Fumarylpyruvate hydrolase and a nanobody: sixteen-residue-scale chemistry at one interface

The surface that this binder covers is a patch of fumarylpyruvate hydrolase where several loops meet the exposed side of a helix. The loops offer lysines, small polar residues and a phenylalanine; the helix offers an aspartate among greasy and aromatic neighbours. The binder is a nanobody, a single antibody domain that reaches its target mainly through three variable loops, CDR1, CDR2 and CDR3.

Target: MTNIQNIYCVGRNYVLHAKELNNKVPTSPFLFSKPSHALVEAAGQEVLLPGDRGSVHYEVELVVRIGKSYKKGMTVDELVDQMAIGIDFTLRDVQTELKKKAYPWLLAKGFPNSALLSRFVDFPGEEECKKGNFALVKNGEQVQLGNIKNLIFDLQTIIDFTSVHFGLGEGDIIFTGTPEGVGEIKNGDELSLLWKEEVLGQCSIKLG

Starting binder: EVQLVESGGGLVQAGGSLRLSCVASGITYGIYYMAWYRQPPGNERDWVATIIREKILYADSVKGRFTVSRDNAKNTLYLQMNSLEPEDTATYYCWDIIELIWGQGTLVTVSS

Co-folded model of the target and the binder:
């Protein structure tokens, strides 16, 4: 995972996920970020997550990597060079308290190992990505299944919005949102990240 | 400076039609990322329709009666409203999803 720069994340970007949490669909892309220290590769190892700060939830997401500096008018296919499947780990009880105070979510979203990534593969183009599903398998059971055809704000909207308000350049990555089926991580959980039925990354979880 | 100006509202009898316009100026990405909302008197602003490039989505309450279109040469978004009902009475707003800008709104009143 060399040369990853900014880590942008899009929230509430699947209708069924918004519905399962009884949230209204946002009027525009809803972004937050994670520090670079949050990155971890799912390379078969044990991944340490906080075990003393309430529940930790998984959120499987398709992740795109920006391959060059943004220029207005560039398409997704011109700008994105690689993709991965990732998990946006979330300290859910912490997030609930932050929401009550109308505070930013960094404490709940930006902790070490909270941006889990599979290996990257070549980005096949937006239309080809719509033909494939990504998934999370936990302890042998598929717990989330997603497809970017179901994004509320599609990849082109996300890159245009992010560029206008925050900037986009080579090495930036974007977690593009999670489908329904989020849930709690438990100590010893075994996770597999799938793209088109192929495992792109695996790890086990240790809560400590 | 980005501005959105709605027009075409007015008083219409139930069963009638209106076409709303939203003229955009100063925008960077054209009118490819737009939405229509409406605010009935004394109520919250409700989603009506969204157009993101070629994809158009409608709220269930307006499907089959309302149509969104755009004229890129004029930077204008349209909302064609047919078979209007008194429940459609509201101030209608256009929203630019990228620029985060609302128009000032245009009032539609549907009488029975």
């Amino acid at each position: 995972m060399t040369n990853i720069q900014n880590i942008y994340c899009v929230g509430r970007n699947y209708v069924l996920h918004a519905k399962e949490l009884n949230n209204k669909v946002p009027t525009s892309p809803f972004l937050f970020s994670k520090p670079s220290h949050a990155l971890v590769e799912a390379a078969g190892q044990e991944v340490l997550l906080p075990g003393d700060r309430g529940s930790v939830h998984y959120e499987v997401e398709l992740v795109v990597r920006i391959g060059k500096s943004y220029k207005k008018g560039m398409t997704v296919d011109e700008l994105v060079d690689q993709m991965a499947i990732g998990i946006d780990f979330t300290l859910r009880d912490v997030q609930t308290e932050l929401k009550k105070k109308a505070y930013p979510w960094l404490l709940a979203k930006g902790f070490p190992n909270s941006a889990l990534l599979s290996r990257f593969v070549d980005f096949p183009g937006e239309e080809e990505c719509k033909k494939g599903n990504f998934a999370l398998v936990k302890n042998g059971e598929q717990v989330q299944l997603g497809n970017i055809k179901n994004l509320i704000f599609d990849l082109q909207t996300i890159i245009d919005f992010t560029s206008v308000h925050f900037g986009l350049g080579e090495g930036d990555i974007i977690f593009t949102g999670t489908p329904e089926g989020v849930g709690e991580i438990k100590n010893g959980d075994e996770l597999s990240l799938l793209w088109k039925e192929e495992v792109l990354g695996q790890c086990s979880i240790k809560l400590g | 400076e980005v501005q959105l100006v709605e027009s075409g509202g007015g008083l219409v009898q139930a069963g009638g039609s209106l076409r709303l316009s939203c003229v955009a100026s100063g925008i960077t990405y054209g009118i490819y990322y737009m939405a229509w909302y409406r605010q009935p008197p004394g109520n919250e602003r409700d989603w009506v329709a969204t157009i993101i490039r070629e994809k158009i989505l409608y709220a269930d309450s307006v499907k089959g009666r309302f149509t969104v279109s755009r004229d890129n040469a004029k930077n204008t978004l349209y909302l064609q409203m047919n078979s209007l009902e008194p429940e459609d009475t509201a101030t209608y707003y256009c929203w630019d999803i990228i620029e985060l800008i609302w128009g000032q709104g245009t009032l539609v009143t549907v009488s029975s």

Residues are numbered sequentially along each chain shown, not by an antibody scheme. Every complex described here is a computed model, and each verdict on binding is drawn from such models, not from a laboratory measurement. Whether any of these designs really binds is unknown.

In the starting model, CDR1 lies over the target's Lys72 and the helix residues Thr157, Asp160 and Val164. The binder's Tyr29 hydrogen-bonds to the target's Tyr70, and its Tyr33 to Asp160. In CDR2, Ile52 packs against the target's Phe153 and Arg53 forms a salt bridge with Asp154. In CDR3, Trp95 and Ile97 meet the target's Thr27 and Ser28, while Ile98 and Leu100 rest on Phe161 and its surroundings. From the framework, Tyr37 packs on Thr27 and Glu44 pairs with Lys24. This design is the first baseline; each trial changes the current baseline and is compared with it.

In trial 1, it is binding to the target that is assessed for the variant with Thr28 to Ser, Tyr29 to Phe and Ile52 to Leu; the variant is predicted to bind more strongly than the baseline. The first two substitutions are in CDR1, the third in CDR2. Ser28 keeps its backbone hydrogen bond to the target's Lys72 but loses the packing there. Phe29 gives up the hydrogen bond to Tyr70 and still packs on Lys72, Asp160 and Val164. Leu52 makes only light contact around Phe153, and Arg53 moves its salt bridge from Asp154 to Asp160. A possible reason is that an aromatic ring at 29 suits this patch even without its hydroxyl, but the three changes are not separated. All three enter the baseline.

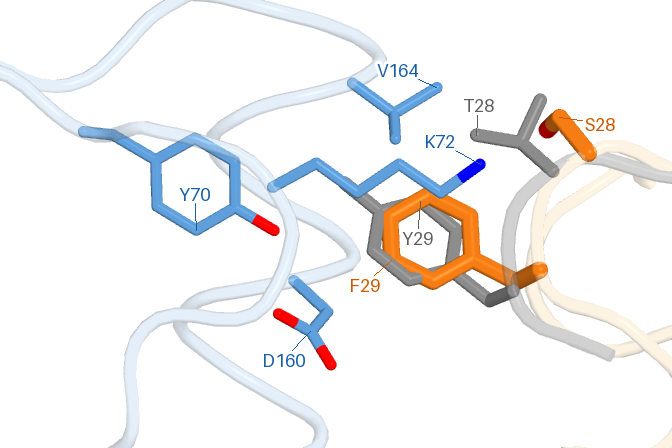
Thr28 to Ser and Tyr29 to Phe, with the old side chains gray, the new ones orange and the target's Tyr70, Lys72, Asp160 and Val164 blue. In every panel, a dashed line is a polar contact in that particular model; a bond that most other predictions lack is treated as absent in the text.

Trial 2: Tyr33 to Ser, Lys55 to Glu and Leu100 to Glu in the binder — a combination predicted to weaken binding to the target. Tyr33 packs on the target's Thr157 and Asp160 and hydrogen-bonds to Asp160; Ser33 reaches only Thr157, with a hydrogen bond and some packing. Lys55 loses its side-chain hydrogen bond to the backbone of Leu151. Glu100 still packs on Phe161 but exchanges His165 for the target's Ser28. Placing a charge where a greasy leucine sat may be costly, though no single substitution can be blamed. The baseline stays as it was.

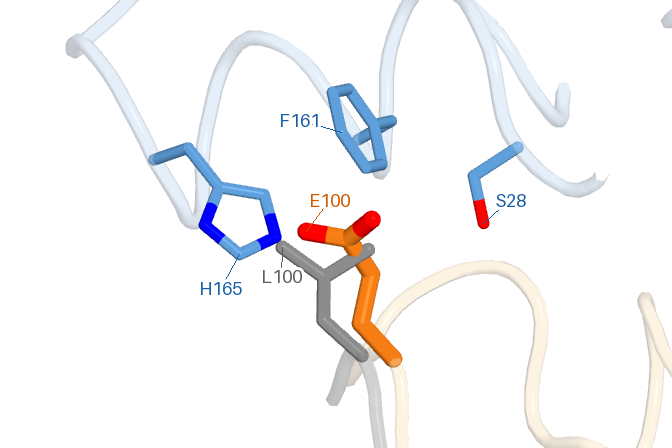
Leu100 to Glu in the binder, beside the target's Ser28, Phe161 and His165.

Under Leu52 to Arg, Lys55 to Leu and Ile97 to Val, trial 3, the predicted affinity of this binder moves far downward. Arg52 gains hydrogen bonds to the backbone of the target's Leu151 and Ile152, so new polar contacts do not rescue the variant. Leu55 has no lasting contact, whereas Lys55 bonds to the Leu151 backbone. Val97 keeps every listed contact of Ile97: the backbone hydrogen bond to the target's Ser28 and the packing on Ser28 and Phe153. One inference is that exchanging lysine's charge for a greasy chain at 55 wastes a polar contact, but the share of each change is unknown. The baseline is retained.

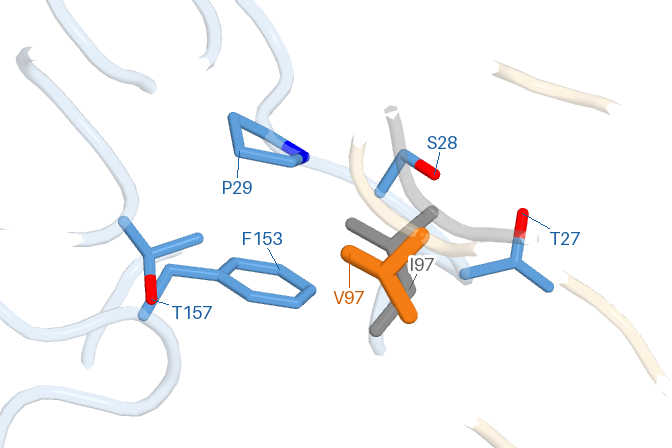
Ile97 to Val in the binder, beside the target's Thr27, Ser28, Pro29, Phe153 and Thr157.

For the binder carrying Arg53 to Tyr, trial 4, the association with the target is predicted to be disfavored relative to the baseline. This CDR2 substitution stands alone, so the result belongs to it. Arg53 forms a salt bridge with the target's Asp160; Tyr53 finds no stable partner, although neighbouring Leu52 now packs on Phe153. The likely reason is charge: tyrosine cannot replace arginine's positive charge opposite an aspartate. Arg53 stays in the baseline.

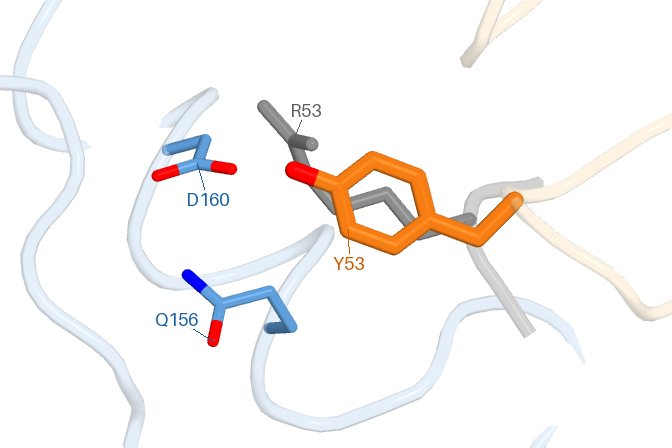
Arg53 to Tyr in the binder, beside the target's Gln156 and Asp160.

In comparison to the baseline, the binder carrying Phe29 to His, trial 5, shows a predicted loss of affinity for the target. Phe29 packs on the target's Lys72, Asp160 and Val164; His29 keeps Lys72 and Val164 but not Asp160. Elsewhere, the salt bridges from Glu44 to Lys24 and from Arg53 to Asp160 disappear, while Arg53 packs on Gln156 instead. Histidine is aromatic but more polar than phenylalanine, which may suit this packing role less well. The baseline keeps Phe29.

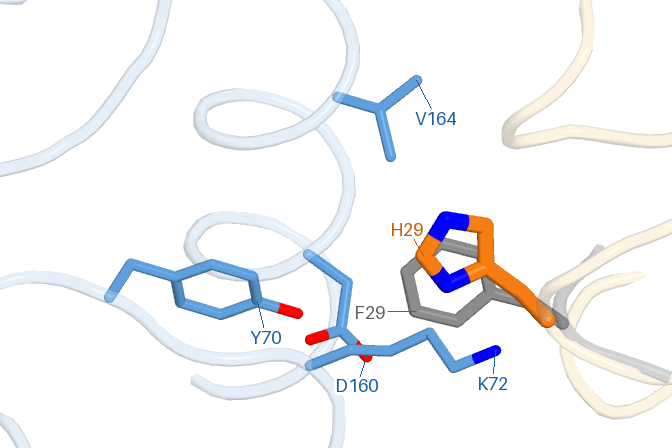
Phe29 to His in the binder, beside the target's Tyr70, Lys72, Asp160 and Val164.

In trial 6, it is binding to the target that is assessed for the Leu57 to Ser variant; the variant is predicted to bind more strongly than the baseline. Position 57 is at the edge of CDR2, where leucine only grazes the target's Ile152 and serine touches nothing consistently. Arg53 exchanges its salt bridge with Asp160 for packing on Gln156, and Lys55 loses its hydrogen bond to the Leu151 backbone, keeping slight contact with Lys149 and Leu151. These contacts do not explain the gain. At most, they suggest that a greasy side chain is not needed here. Ser57 joins the baseline.

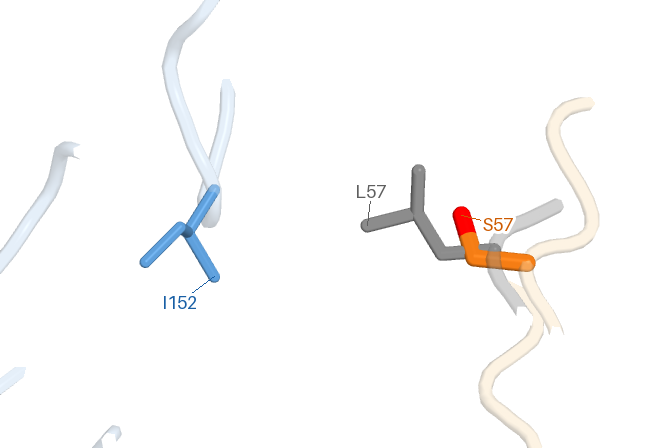
Leu57 to Ser in the binder, beside the target's Ile152.

Trial 7: Ser28 to Ala, Arg53 to Val and Lys55 to Arg in the binder — together predicted to weaken binding to the target. Ala28 keeps the backbone hydrogen bond to the target's Lys72. Arg55 gains hydrogen bonds to the backbone of Leu151 and Ile152, while Val53 loses the packing on Gln156 and has no steady contact of its own. Valine is short and uncharged, so losing arginine's reach may outweigh the gain at 55. That agrees with the tyrosine result at 53, but this trial does not isolate the cause. The baseline is unchanged.

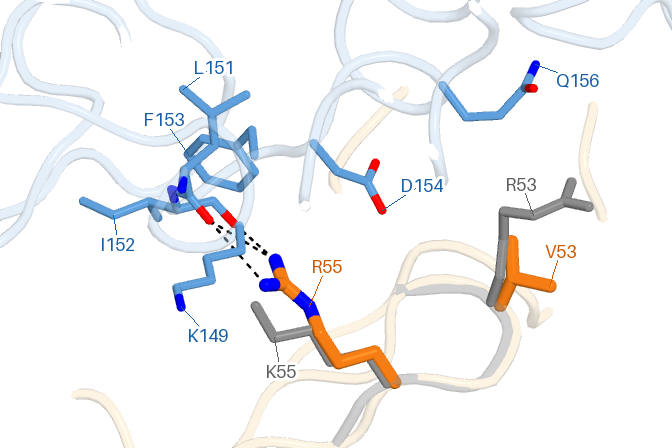
Arg53 to Val and Lys55 to Arg in the binder, beside the target's Lys149, Leu151, Ile152, Phe153, Asp154 and Gln156.

Under Ser28 to Gly, Phe29 to Leu and Ile97 to Thr, trial 8, the predicted affinity of this binder drops a long way. Gly28 retains the backbone hydrogen bond to the target's Lys72. Leu29 packs on Lys72 and Asp160 but no longer on Val164. Thr97 keeps its backbone hydrogen bond to the target's Ser28 and its packing on Phe153, but not the packing on Ser28. Loss of greasy and aromatic surface at 29 and 97 is a plausible reason, with the contributions unresolved. None of the three is carried forward.

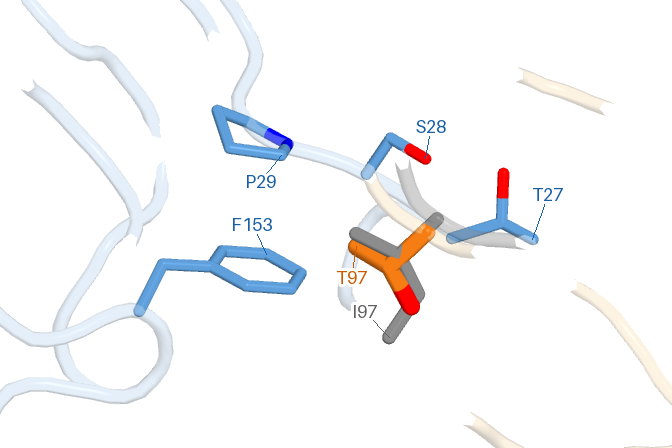
Ile97 to Thr in the binder, beside the target's Thr27, Ser28, Pro29 and Phe153.

For the binder carrying Ile97 to Phe, trial 9, the association with the target is predicted to be strongly disfavored relative to the baseline. Here position 97 in CDR3 is tested by itself. Phe97 still packs on the target's Ser28 and Phe153, but the backbone hydrogen bond to Ser28 is gone, and so is the one from the binder's Trp95 to that same serine. The larger phenylalanine side chain may disturb the close fit that allows both bonds. Ile97 remains.

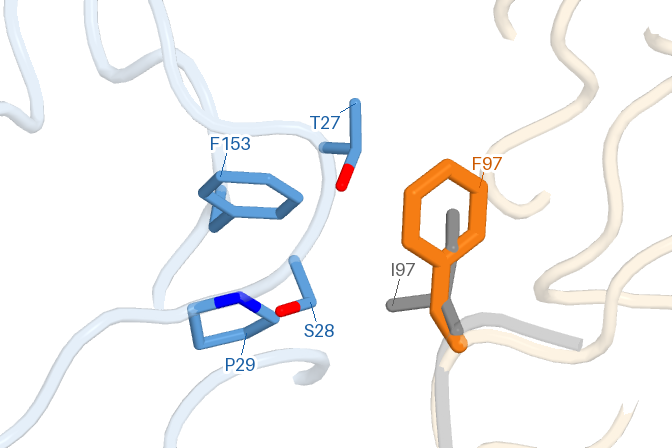
Ile97 to Phe in the binder, beside the target's Thr27, Ser28, Pro29 and Phe153.

In comparison to the baseline, the binder carrying Leu52 to Phe, trial 10, shows a large predicted loss of affinity for the target. Both side chains pack on the target's Phe153, so the listed contacts do not account for the result. Phenylalanine is bulkier than leucine, and a shortage of room is a possible reason, not an observed one. The baseline keeps Leu52.

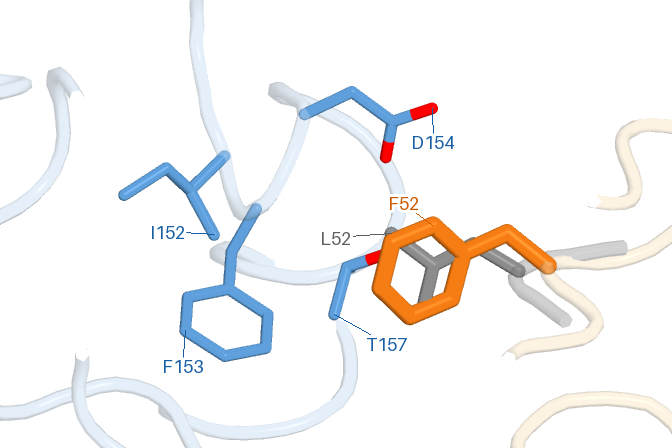
Leu52 to Phe in the binder, beside the target's Ile152, Phe153, Asp154 and Thr157.

In trial 11, it is binding to the target that is assessed for the variant with Tyr32 to Leu, Ile56 to Lys and Glu99 to Asp; the variant is predicted to bind about as strongly as the baseline. These positions, one in each CDR, have no steady target contact beforehand. Leu32 and Lys56 gain none, and Asp99 only brushes the target's Val164. With so little contact at stake, a small net effect is unsurprising, although opposing effects could cancel. The baseline is not replaced.

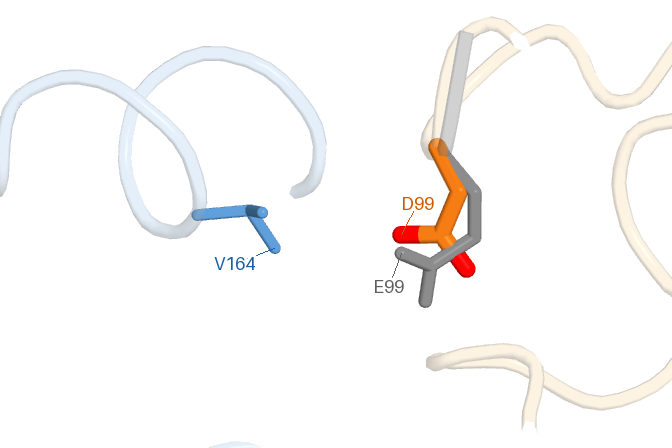
Glu99 to Asp in the binder, beside the target's Val164.

Trial 12: Tyr32 to Leu in the binder — predicted to leave binding to the target about as it is. Alone in CDR1, this substitution removes an aromatic ring and a hydroxyl, yet neither tyrosine nor leucine holds a steady contact with the target. The simplest inference is that this side chain lies outside the working interface. Tyr32 stays in the baseline.

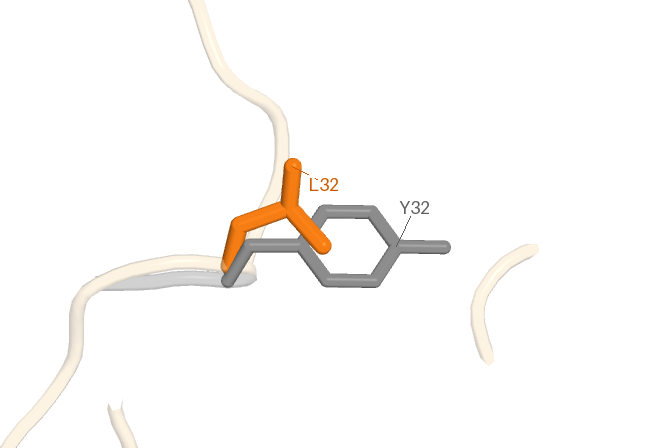
Tyr32 to Leu in the binder, with no target residue close enough to be drawn.

Under Ser28 to Gln, Phe29 to Asn and Lys55 to Glu, trial 13, the predicted affinity of this binder moves downward. Gln28 preserves the backbone hydrogen bond to the target's Lys72. Asn29 forms a hydrogen bond to Lys72 but loses all of phenylalanine's packing on Lys72, Asp160 and Val164. Glu55 gives up the light contact with Lys149 and Leu151. A small polar side chain at 29 probably cannot replace an aromatic surface, though the other two changes may contribute. The baseline holds.

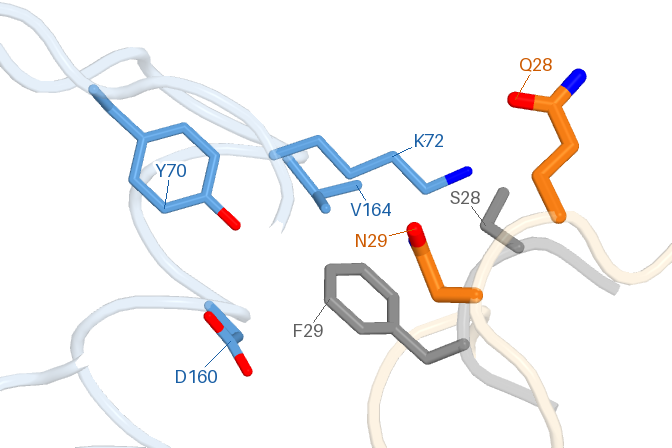
Ser28 to Gln and Phe29 to Asn in the binder, beside the target's Tyr70, Lys72, Asp160 and Val164.

For the binder carrying Leu100 to Phe, trial 14, the association with the target is predicted to be disfavored relative to the baseline. Leu100, in CDR3, packs on the target's Phe161 and His165. Phe100 keeps Phe161 but leaves His165 for Ser28, the same exchange seen with glutamate. Since phenylalanine is also greasy, its greater size is the more likely difficulty. Leu100 is kept.

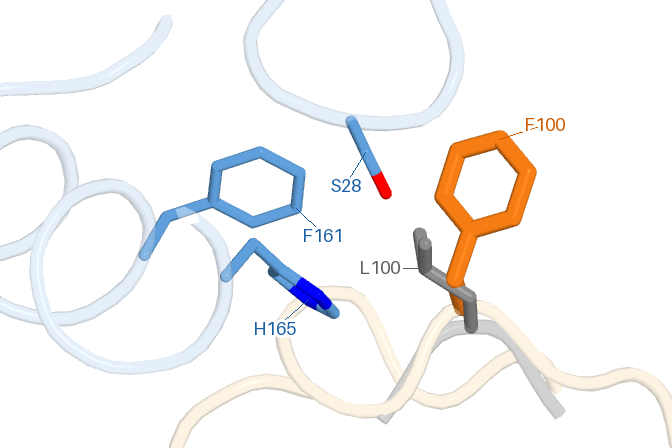
Leu100 to Phe in the binder, beside the target's Ser28, Phe161 and His165.

In comparison to the baseline, the binder carrying Phe29 to His, trial 15, shows a predicted loss of affinity for the target. This repeats an earlier substitution, now with Ser57 present. His29 packs only on the target's Lys72, losing both Asp160 and Val164. The same inference holds: the more polar histidine ring is a poorer packing partner here than phenylalanine. Phe29 remains.

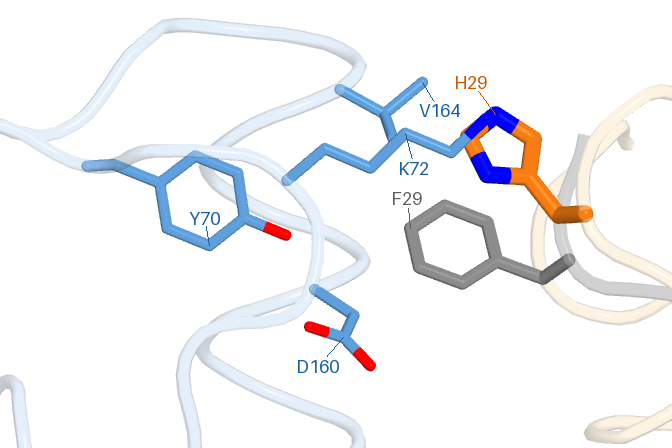
Phe29 to His in the binder carrying Ser57, beside the target's Tyr70, Lys72, Asp160 and Val164.

In trial 16, it is binding to the target that is assessed for the Tyr33 to Phe variant; the variant is predicted to bind far less strongly than the baseline. Tyr33 packs on the target's Thr157 and Asp160 and hydrogen-bonds to Asp160. Phe33 packs on Gln156 and Thr157, with no hydrogen bond, while Arg53 forms a new salt bridge with Glu126. The two side chains differ by one hydroxyl, so its lost bond to Asp160 is the likely reason. Tyr33 stays.

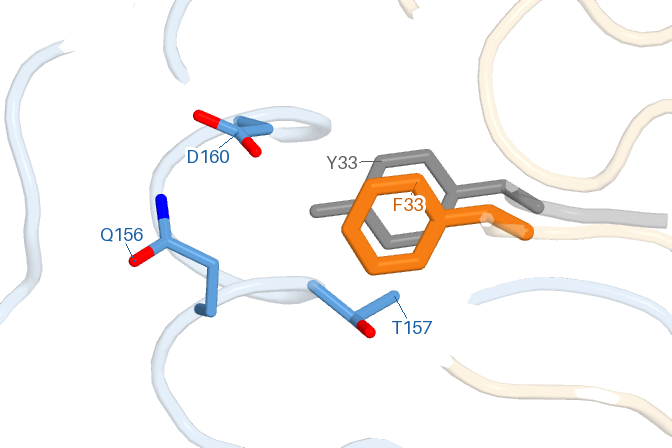
Tyr33 to Phe in the binder, beside the target's Gln156, Thr157 and Asp160.

The overall best design is therefore the baseline set in trial 6. It differs from the starting binder by Thr28 to Ser, Tyr29 to Phe, Ile52 to Leu and Leu57 to Ser, and it is predicted to bind far more strongly than that start.

Best design: EVQLVESGGGLVQAGGSLRLSCVASGISFGIYYMAWYRQPPGNERDWVATILREKISYADSVKGRFTVSRDNAKNTLYLQMNSLEPEDTATYYCWDIIELIWGQGTLVTVSS

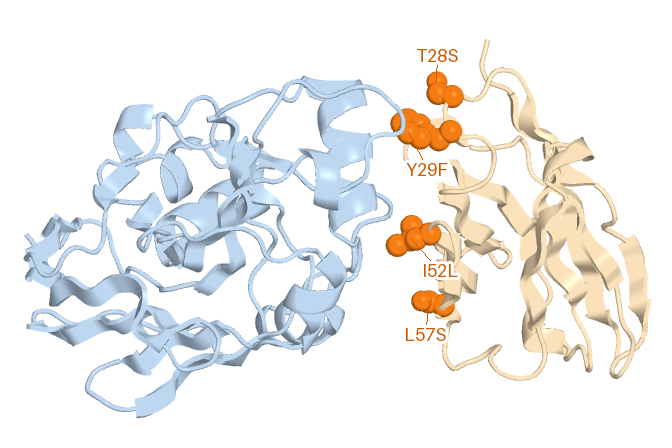
The whole final complex, with the target pale blue, the binder pale orange and the side chains that differ from the start shown as orange spheres.

What does this target want from a binder? Over Lys72, Asp160 and Val164, the predictions favor phenylalanine at 29: histidine loses ground twice, and leucine and asparagine appear only in weaker combinations. At 33 they favor tyrosine, which combines packing with a hydrogen bond to Asp160; phenylalanine alone is far worse, and serine falls within a weaker group. At 53, arginine suits the neighbourhood of Asp160 and Gln156. Tyrosine there is worse by itself, and valine is part of a losing set.

Against Phe153, the predictions favor leucine at 52 and isoleucine at 97, and the bulkier phenylalanine is strongly disfavored at either place. Valine and threonine at 97, like arginine at 52, are tried only in company, so their own effects remain open. At 100, leucine suits Phe161 and His165 better than phenylalanine does, and glutamate appears only in a losing group. Trp95, Ile98, Tyr37 and Glu44 also hold modelled contacts, but no substitution tests them.

Elsewhere the evidence is thinner. At 28, the backbone hydrogen bond to Lys72 survives every side chain tried, so the best residue there is unsettled. Lysine at 55 is never tested alone. Serine is favored over leucine at 57 for reasons the contacts do not show, and position 32 tolerates leucine. Overall, the predictions favor keeping well-fitted greasy contacts and the Tyr33 hydrogen bond, and avoiding extra bulk at 52, 97 and 100 or added polarity at 29.